User: The target is UPF0147 protein JW754_03795: MTDKVKEAIELLEGILNDRGVPRNIKSSIEESMSTLNDPEESENVKLSTVISILDDASNDPNISLYARTKMWDVVSKLEELNR

The starting nanobody is: QVKLQQSGGGLVQPGGSLRLSCAASESNENVLGMGWYRQAPGNQRELVATIADSGEILYADSVKGRFTISRDNAKNTVYLQMNNLEPGDTAVYYCNLIRRTEGGRIRKYWGQGTQVTVSS

The two are predicted to dock like this:
């Protein structure tokens, strides 16, 4: 497991542990964990897939600004890693 | 390139007030939100307040009723009015801008930081 993938997992675990993030978002993130742990996927595909899932979550009109800001913070960090 | 220039801050007694300002260097497209974070020695940087492009506002529980975030769109500037300051508010305050770039990426930009010290 690369350092970038490890950092991505830590960021996602932070979201999973945040009581202000709704369960449907957490479910999407749990599915992302299988992508991050897939030995057949490249690092760039892993990070891009997770970014896409979180970006979609940030556009959900029903989530709170708290959850949306959390998603924006994490997506921006993942974009830095995937450069 | 977005640059955020902060002003305000300083030393104040408990119960006092300060106003922080943060101006973006130029008009920015696709701004998702602007806000304020703070970091005290030995702590992680924490959210204080944010205002989304829609105008929706979020405050940390610790500052609700005491701090007010506002935005002047004509000046690309966000403000933080801090009233009834407590020693626990002592920190370096950072403004923040989040935007979607032309390439679709979400990017965060930070100001240089402003020290706020509340001392009896």

All structures and binding effects here are computed, not measured.

Binder Ile106, numbered sequentially along the chain, rests against target Trp72 and Val75. Does the I106R variant bind less or more avidly?

Advisor: Less avidly, in the prediction, so the starting sequence remains the working design. No reliable pose emerges for the arginine, but a charged side chain plausibly suits this hydrophobic patch poorly.

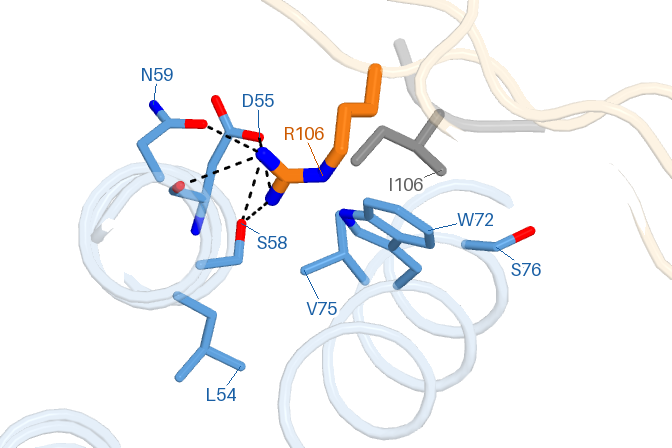
I106R near target Trp72 and Val75, with the old side chain gray, the new one orange and target residues blue. In every panel, a dashed line is a polar contact in that particular model; the text follows the consensus of the predictions, so the two can differ.

User: Leu58 in the binder's CDR2 contacts target Leu65 and Tyr66. Is binding preserved with L58A?

Advisor: Predicted binding is preserved and improved, and L58A enters the working design. Alanine keeps both contacts, while binder Leu47 now meets target Tyr66 and Thr69, and binder Tyr37 packs against target Asp73. The smaller side chain may let the framework settle closer.

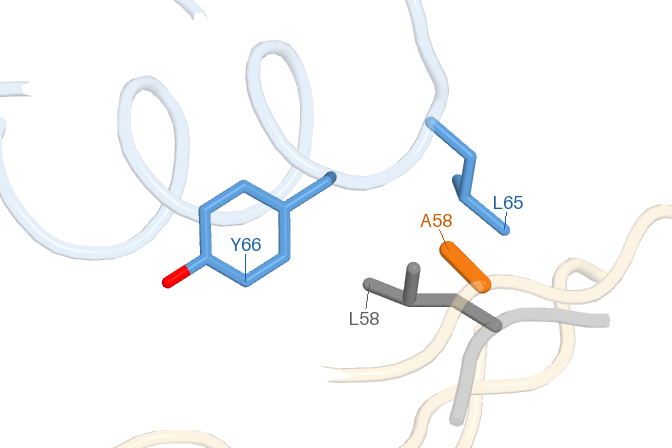
L58A beside target Leu65 and Tyr66.

User: Arg107 in CDR3 only grazes target Ser76. Before I order R107G, does it hurt binding?

Advisor: No, it is predicted to be essentially neutral, and it is not kept. Glycine makes no stable contact. Binder Ile106 gains backbone hydrogen bonds to target Ser76 and Glu79, but binder Arg105 loses its salt bridge to that glutamate, so the changes may cancel.

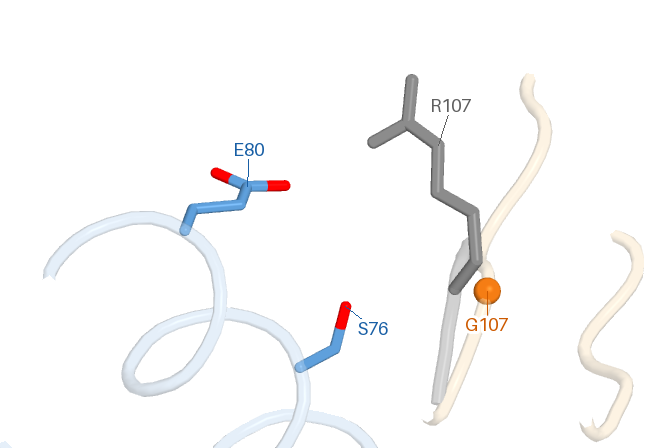
R107G near target Ser76 and Glu80.

User: Ile57 in CDR2 brushes target Leu65. What does I57T do to affinity?

Advisor: It leaves predicted affinity about where it is, and the working design stands. Threonine's contact is just as faint, suggesting that this side chain contributes little.

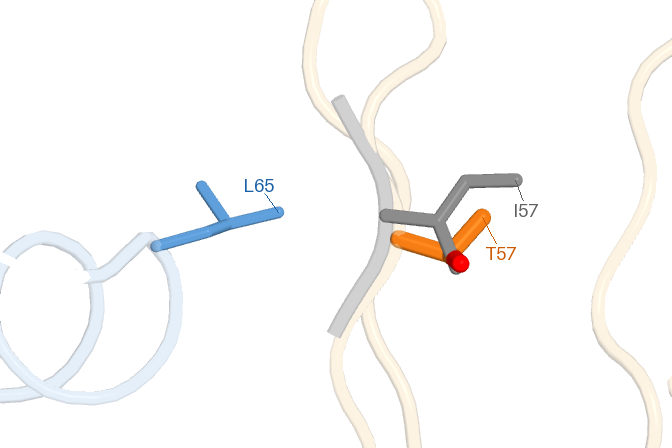
I57T beside target Leu65.

User: Ala52 in CDR2 sits against target Leu65. Does A52V bind less or more avidly than the working design?

Advisor: Less avidly, as modelled, so alanine stays. Valine keeps that contact and reaches target Trp72, and binder Thr50 gains packing against target Thr69. These added contacts do not explain the decline.

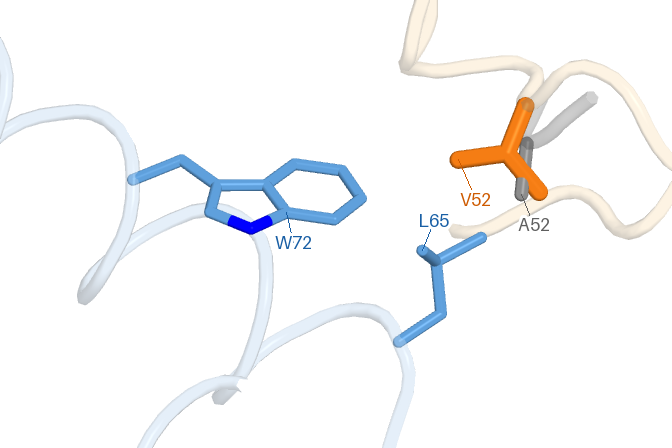
A52V with target Leu65 and Trp72.

User: Binder Ala58 contacts target Leu65 and Tyr66. In CDR3, Arg105 forms a salt bridge with target Glu79, and Ile106 lies against target Trp72 and Val75. Is binding preserved in A58L/R105K/I106Q?

Advisor: No, predicted binding is greatly reduced, and none of these is kept. Leucine touches the same partners, but binder Leu47 loses target Tyr66, and the lysine hardly reaches the glutamate. Glutamine retains target Val75 and trades Trp72 for hydrogen bonds to target Asp55 and Ser58. Reversing the helpful L58A and placing a polar group on a hydrophobic patch may both cost something.

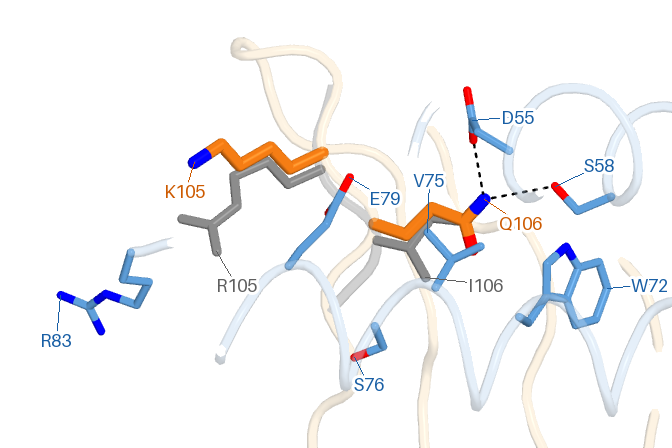
I106Q and R105K among target Asp55, Ser58, Trp72, Val75 and Glu79.

User: Met34 in CDR1 has no stable target contact, binder Ile57 skims target Leu65, and binder Arg105 pairs with target Glu79. Does M34R/I57T/R105K hurt binding?

Advisor: No, it is predicted to help, and all three mutations join the working design. Arg34 and Thr57 in the binder remain as detached as their predecessors, and the lysine lies against the glutamate without a salt bridge in this model. Binder Thr50 gains packing against target Thr69, and binder Lys108 a backbone hydrogen bond to target Ser76. The benefit may be indirect, and no single mutation can be credited.

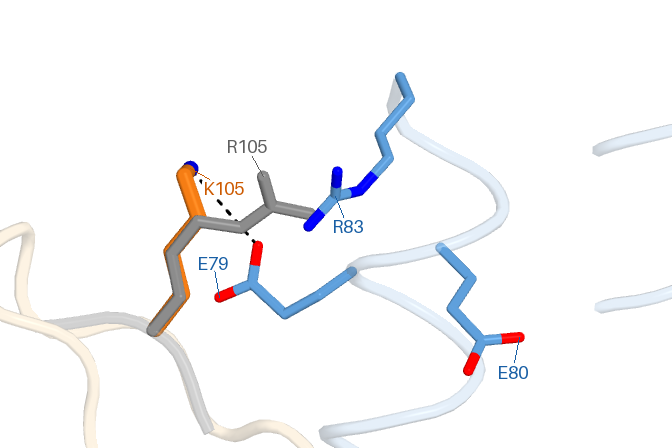
R105K near target Glu79, Glu80 and Arg83.

User: Leu32 in CDR1 contacts target Trp72. In CDR3, Arg100 forms a salt bridge with target Asp55, which Gly104 just brushes. What does L32V/R100K/G104R do to affinity?

Advisor: It sharply reduces predicted affinity, so the variant is dropped. Valine and lysine keep the old interactions, and the new arginine bridges to target Asp55 and Asp56. However, binder Lys105 loses its packing against target Glu79, and binder Lys108 its backbone bond to target Ser76. The new charge pairs may come at the expense of the loop's fit elsewhere.

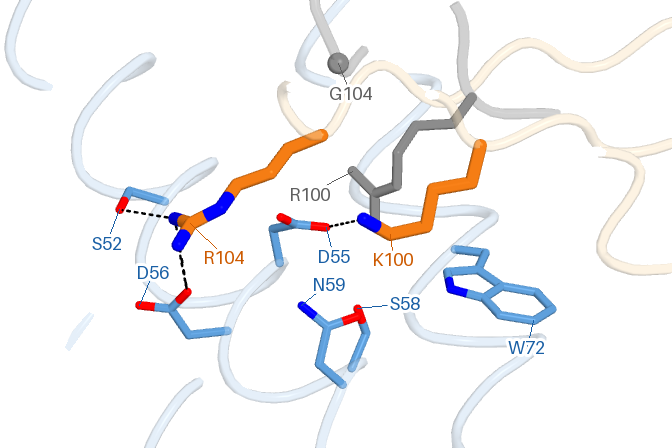
G104R and R100K near target Asp55 and Asp56.

User: Binder Thr57 grazes target Leu65, and binder Ile106 covers target Trp72, Val75 and Ser76. Binder Lys108 has a salt bridge to target Asp73 and its backbone bond to Ser76. Does T57I/I106V/K108E bind less or more avidly?

Advisor: Far less avidly, by prediction, and the working design stands. The pose shifts, leaving the new isoleucine and glutamate without stable contacts and the valine against target Asp73 and Ser76. Binder Tyr37 also loses its hold on that aspartate. Repulsion between the glutamate and target Asp73 is a plausible cause, though this variant does not isolate it.

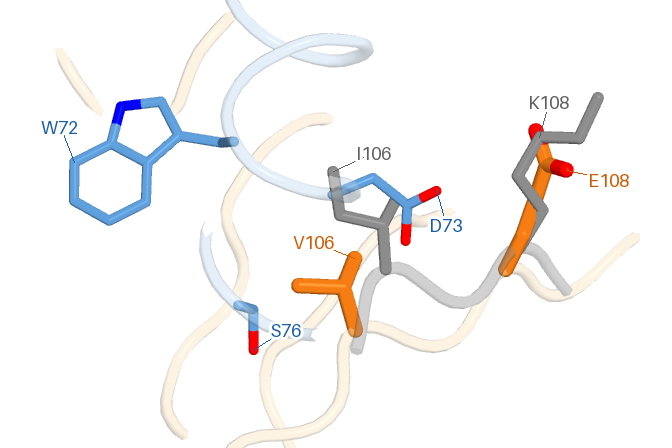
I106V and K108E near target Trp72, Asp73 and Ser76, with the old binder laid onto the new pose.

User: Is binding preserved with K108S, which replaces that same lysine at target Asp73 and Ser76?

Advisor: Preserved and improved, the prediction says, so K108S is carried forward. Serine hydrogen-bonds to target Ser76. The salt bridge goes, as do binder Tyr37's contacts with target Asp73, while binder Leu47 gains a backbone hydrogen bond to target Tyr66. Pairing with the aspartate appears dispensable, and a small polar residue may allow better seating.

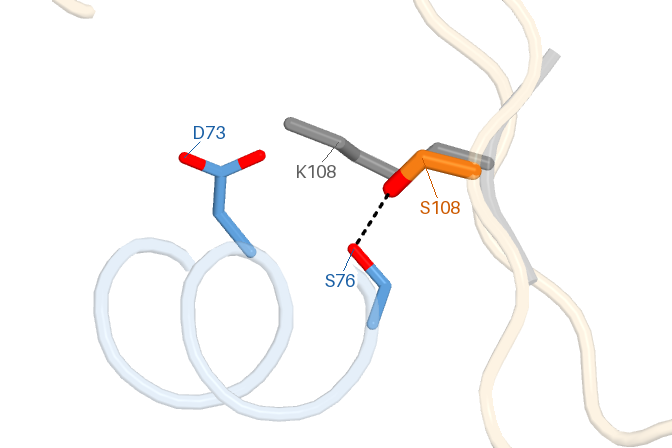
K108S beside target Asp73 and Ser76.

User: Binder Ala58 still touches target Leu65 and Tyr66. Before A58P goes on the order sheet, does it hurt binding?

Advisor: Yes, predicted binding suffers badly, so alanine stays. Proline touches only the leucine. Binder Leu47 loses its bond to target Tyr66, and binder Thr50 its hydrogen bond and packing with target Thr69. Proline restricts the backbone and lacks an amide hydrogen, so it may distort this strand.

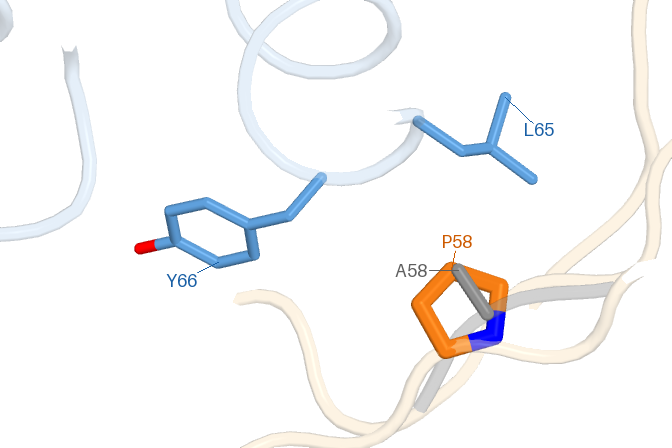
A58P beside target Leu65 and Tyr66.

User: Glu56 in CDR2 leans on target Leu65. What does E56P do to affinity?

Advisor: It leaves computed affinity essentially alone and is not adopted. Proline makes only glancing contact with the leucine, which suggests that the glutamate's packing matters little.

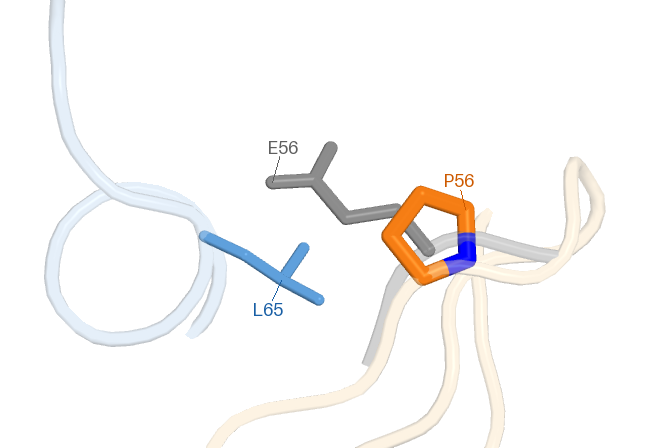
E56P beside target Leu65.

User: Binder Gly33 and Gly104 lightly touch target Trp72 and Asp55, respectively. Binder Thr50 contacts target Leu65 and hydrogen-bonds to target Thr69. Does G33Y/T50I/G104M bind less or more avidly?

Advisor: Far less avidly in the model, so it is set aside. Tyrosine lies against target Thr69 and Trp72, isoleucine keeps the packing but cannot make the hydrogen bond, and methionine finds no lasting partner. Binder Leu47 and Ala58 lose interactions around target Tyr66. The added bulk may wedge this region apart, although the blame cannot be assigned to one mutation.

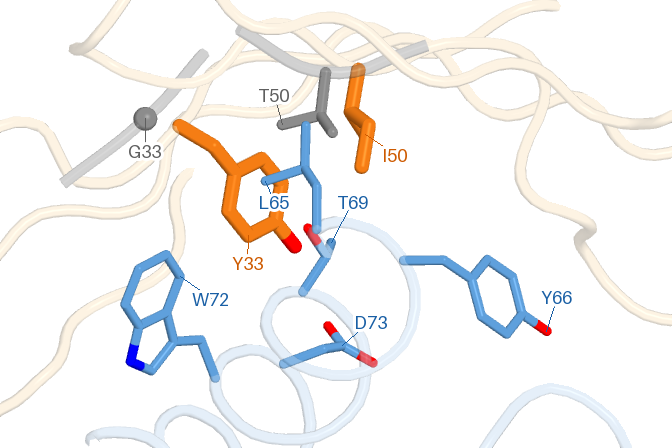
T50I and G33Y among target Leu65, Tyr66, Thr69 and Trp72.

User: Binder Tyr59 skims target Tyr66, binder Arg100 pairs with target Asp55, and binder Ser108 bonds to target Ser76. Is binding preserved in Y59H/R100Y/S108P?

Advisor: No, predicted binding falls steeply, and the working design is unchanged. Histidine remains peripheral, tyrosine has no stable contact, and proline meets target Trp72 instead. Binder Arg45 gains a salt bridge to target Asp73, but binder Leu47 and Ala60 lose interactions with target Tyr66. Those losses, with the missing links to target Asp55 and Ser76, probably outweigh the gain.

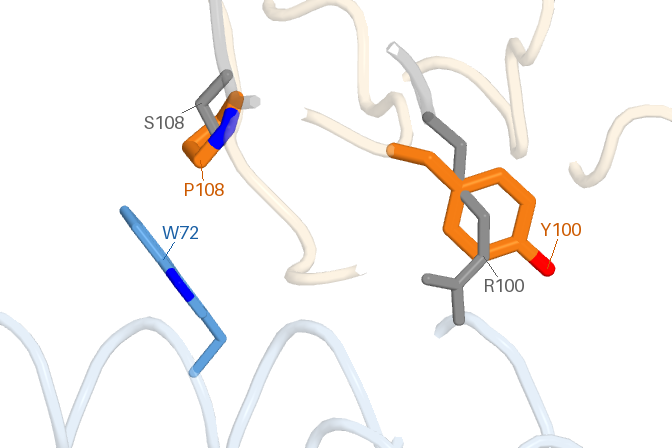
S108P and R100Y near target Trp72, with the old binder laid onto the new pose.

User: Binder Ala52 rests on target Leu65. Does A52I hurt binding?

Advisor: No, it is predicted to be about neutral, and alanine is retained. Isoleucine adds contact with target Trp72 while binder Thr50 loses its hydrogen bond to target Thr69, perhaps an even trade. Since the smaller valine fares worse in an earlier working design, size alone cannot explain this position.

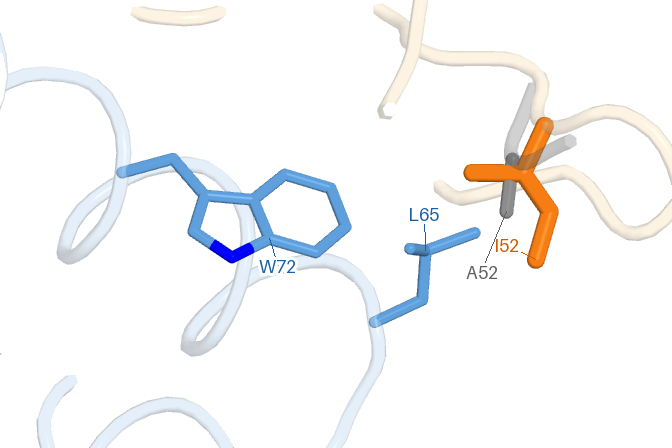
A52I with target Leu65 and Trp72.

User: Returning to binder Glu56, against target Leu65, what does E56F do to affinity?

Advisor: Predicted affinity hardly moves, and glutamate stays. Phenylalanine, like proline, only brushes the leucine. Such different residues faring alike suggests a tolerant edge of the interface.

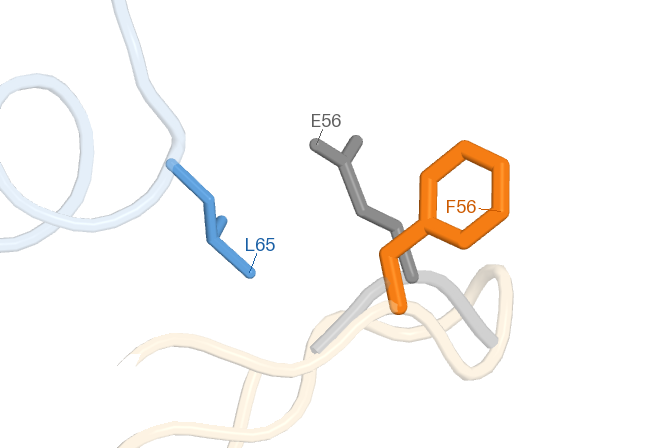
E56F beside target Leu65.

User: Binder Ile106 contacts target Trp72, Val75 and Ser76. With I106V alone, is binding less or more avid?

Advisor: About equally avid, as predicted, so isoleucine remains. Valine keeps the same partners, so a slightly shorter hydrophobic side chain seems sufficient. That points further toward K108E as the trouble in T57I/I106V/K108E, though the backgrounds differ.

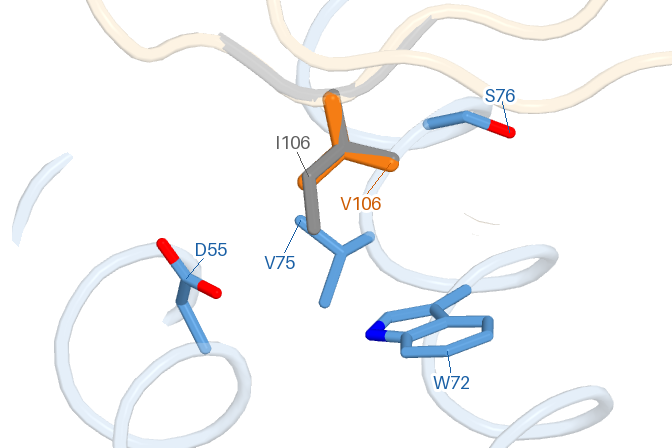
I106V with target Trp72, Val75 and Ser76.

User: Binder Thr57 grazes target Leu65, binder Lys105 now forms a salt bridge with target Glu79, and binder Ser108 bonds to target Ser76. Is binding preserved in T57I/K105R/S108Q?

Advisor: Yes, predicted binding is essentially preserved, and the variant is not adopted. Isoleucine stays marginal and arginine keeps the salt bridge. Glutamine hydrogen-bonds to target Asp73 and makes a backbone bond with target Ser76, while binder Thr50 loses its bond to target Thr69. The gains and losses may balance.

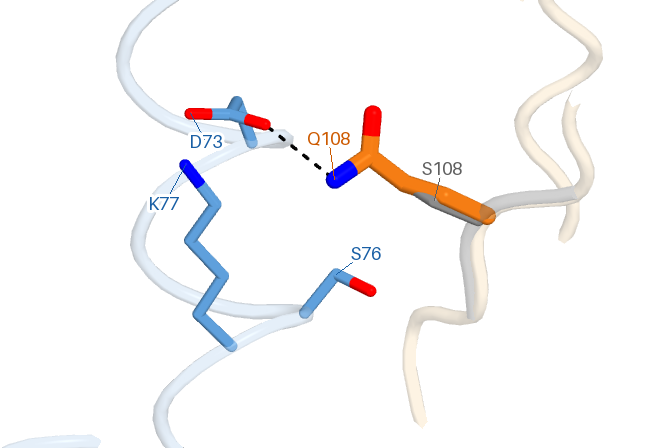
S108Q near target Asp73, Ser76 and Lys77.

User: Which design is best overall, and what does this target want from a binder?

Advisor: The best carries M34R/I57T/L58A/R105K/K108S, with a confidently modelled interface and far better predicted binding than the start.

Its sequence is: QVKLQQSGGGLVQPGGSLRLSCAASESNENVLGRGWYRQAPGNQRELVATIADSGETAYADSVKGRFTISRDNAKNTVYLQMNNLEPGDTAVYYCNLIRRTEGGKIRSYWGQGTQVTVSS

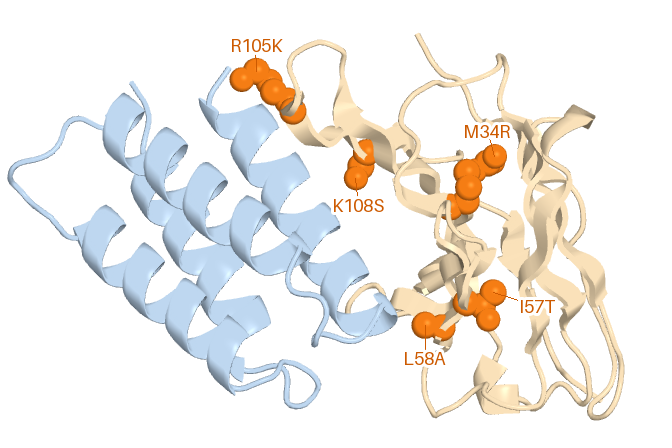
The whole final complex, with the target pale blue, the binder pale orange and side chains that differ from the start as orange spheres.

The predictions favor a close fit over target Leu65, Tyr66 and Thr69. On the binder, that means a small alanine at 58, supported by Leu47, Ala52, Ala60 and a hydrogen-bonding Thr50. They also favor hydrophobic cover for target Trp72 from binder Leu32, Ile98 and either isoleucine or valine at 106, which reaches target Val75 too.

Around this core, the favored binder places Arg100 at target Asp55, lysine or arginine at 105 beside target Glu79, and an uncharged polar residue at 108, serine or perhaps glutamine, at target Ser76. Binder positions 56, 57 and 107 tolerate the substitutions tried.

The predictions disfavor leucine or proline at binder position 58, arginine at 106 and valine at 52. Evidence from combined mutations also cautions, less firmly, against glutamine at 106, glutamate or proline at 108, added bulk at 33 and 50, and replacing Arg100. Extra contacts or salt bridges alone do not ensure better predicted binding, especially when the existing fit loosens.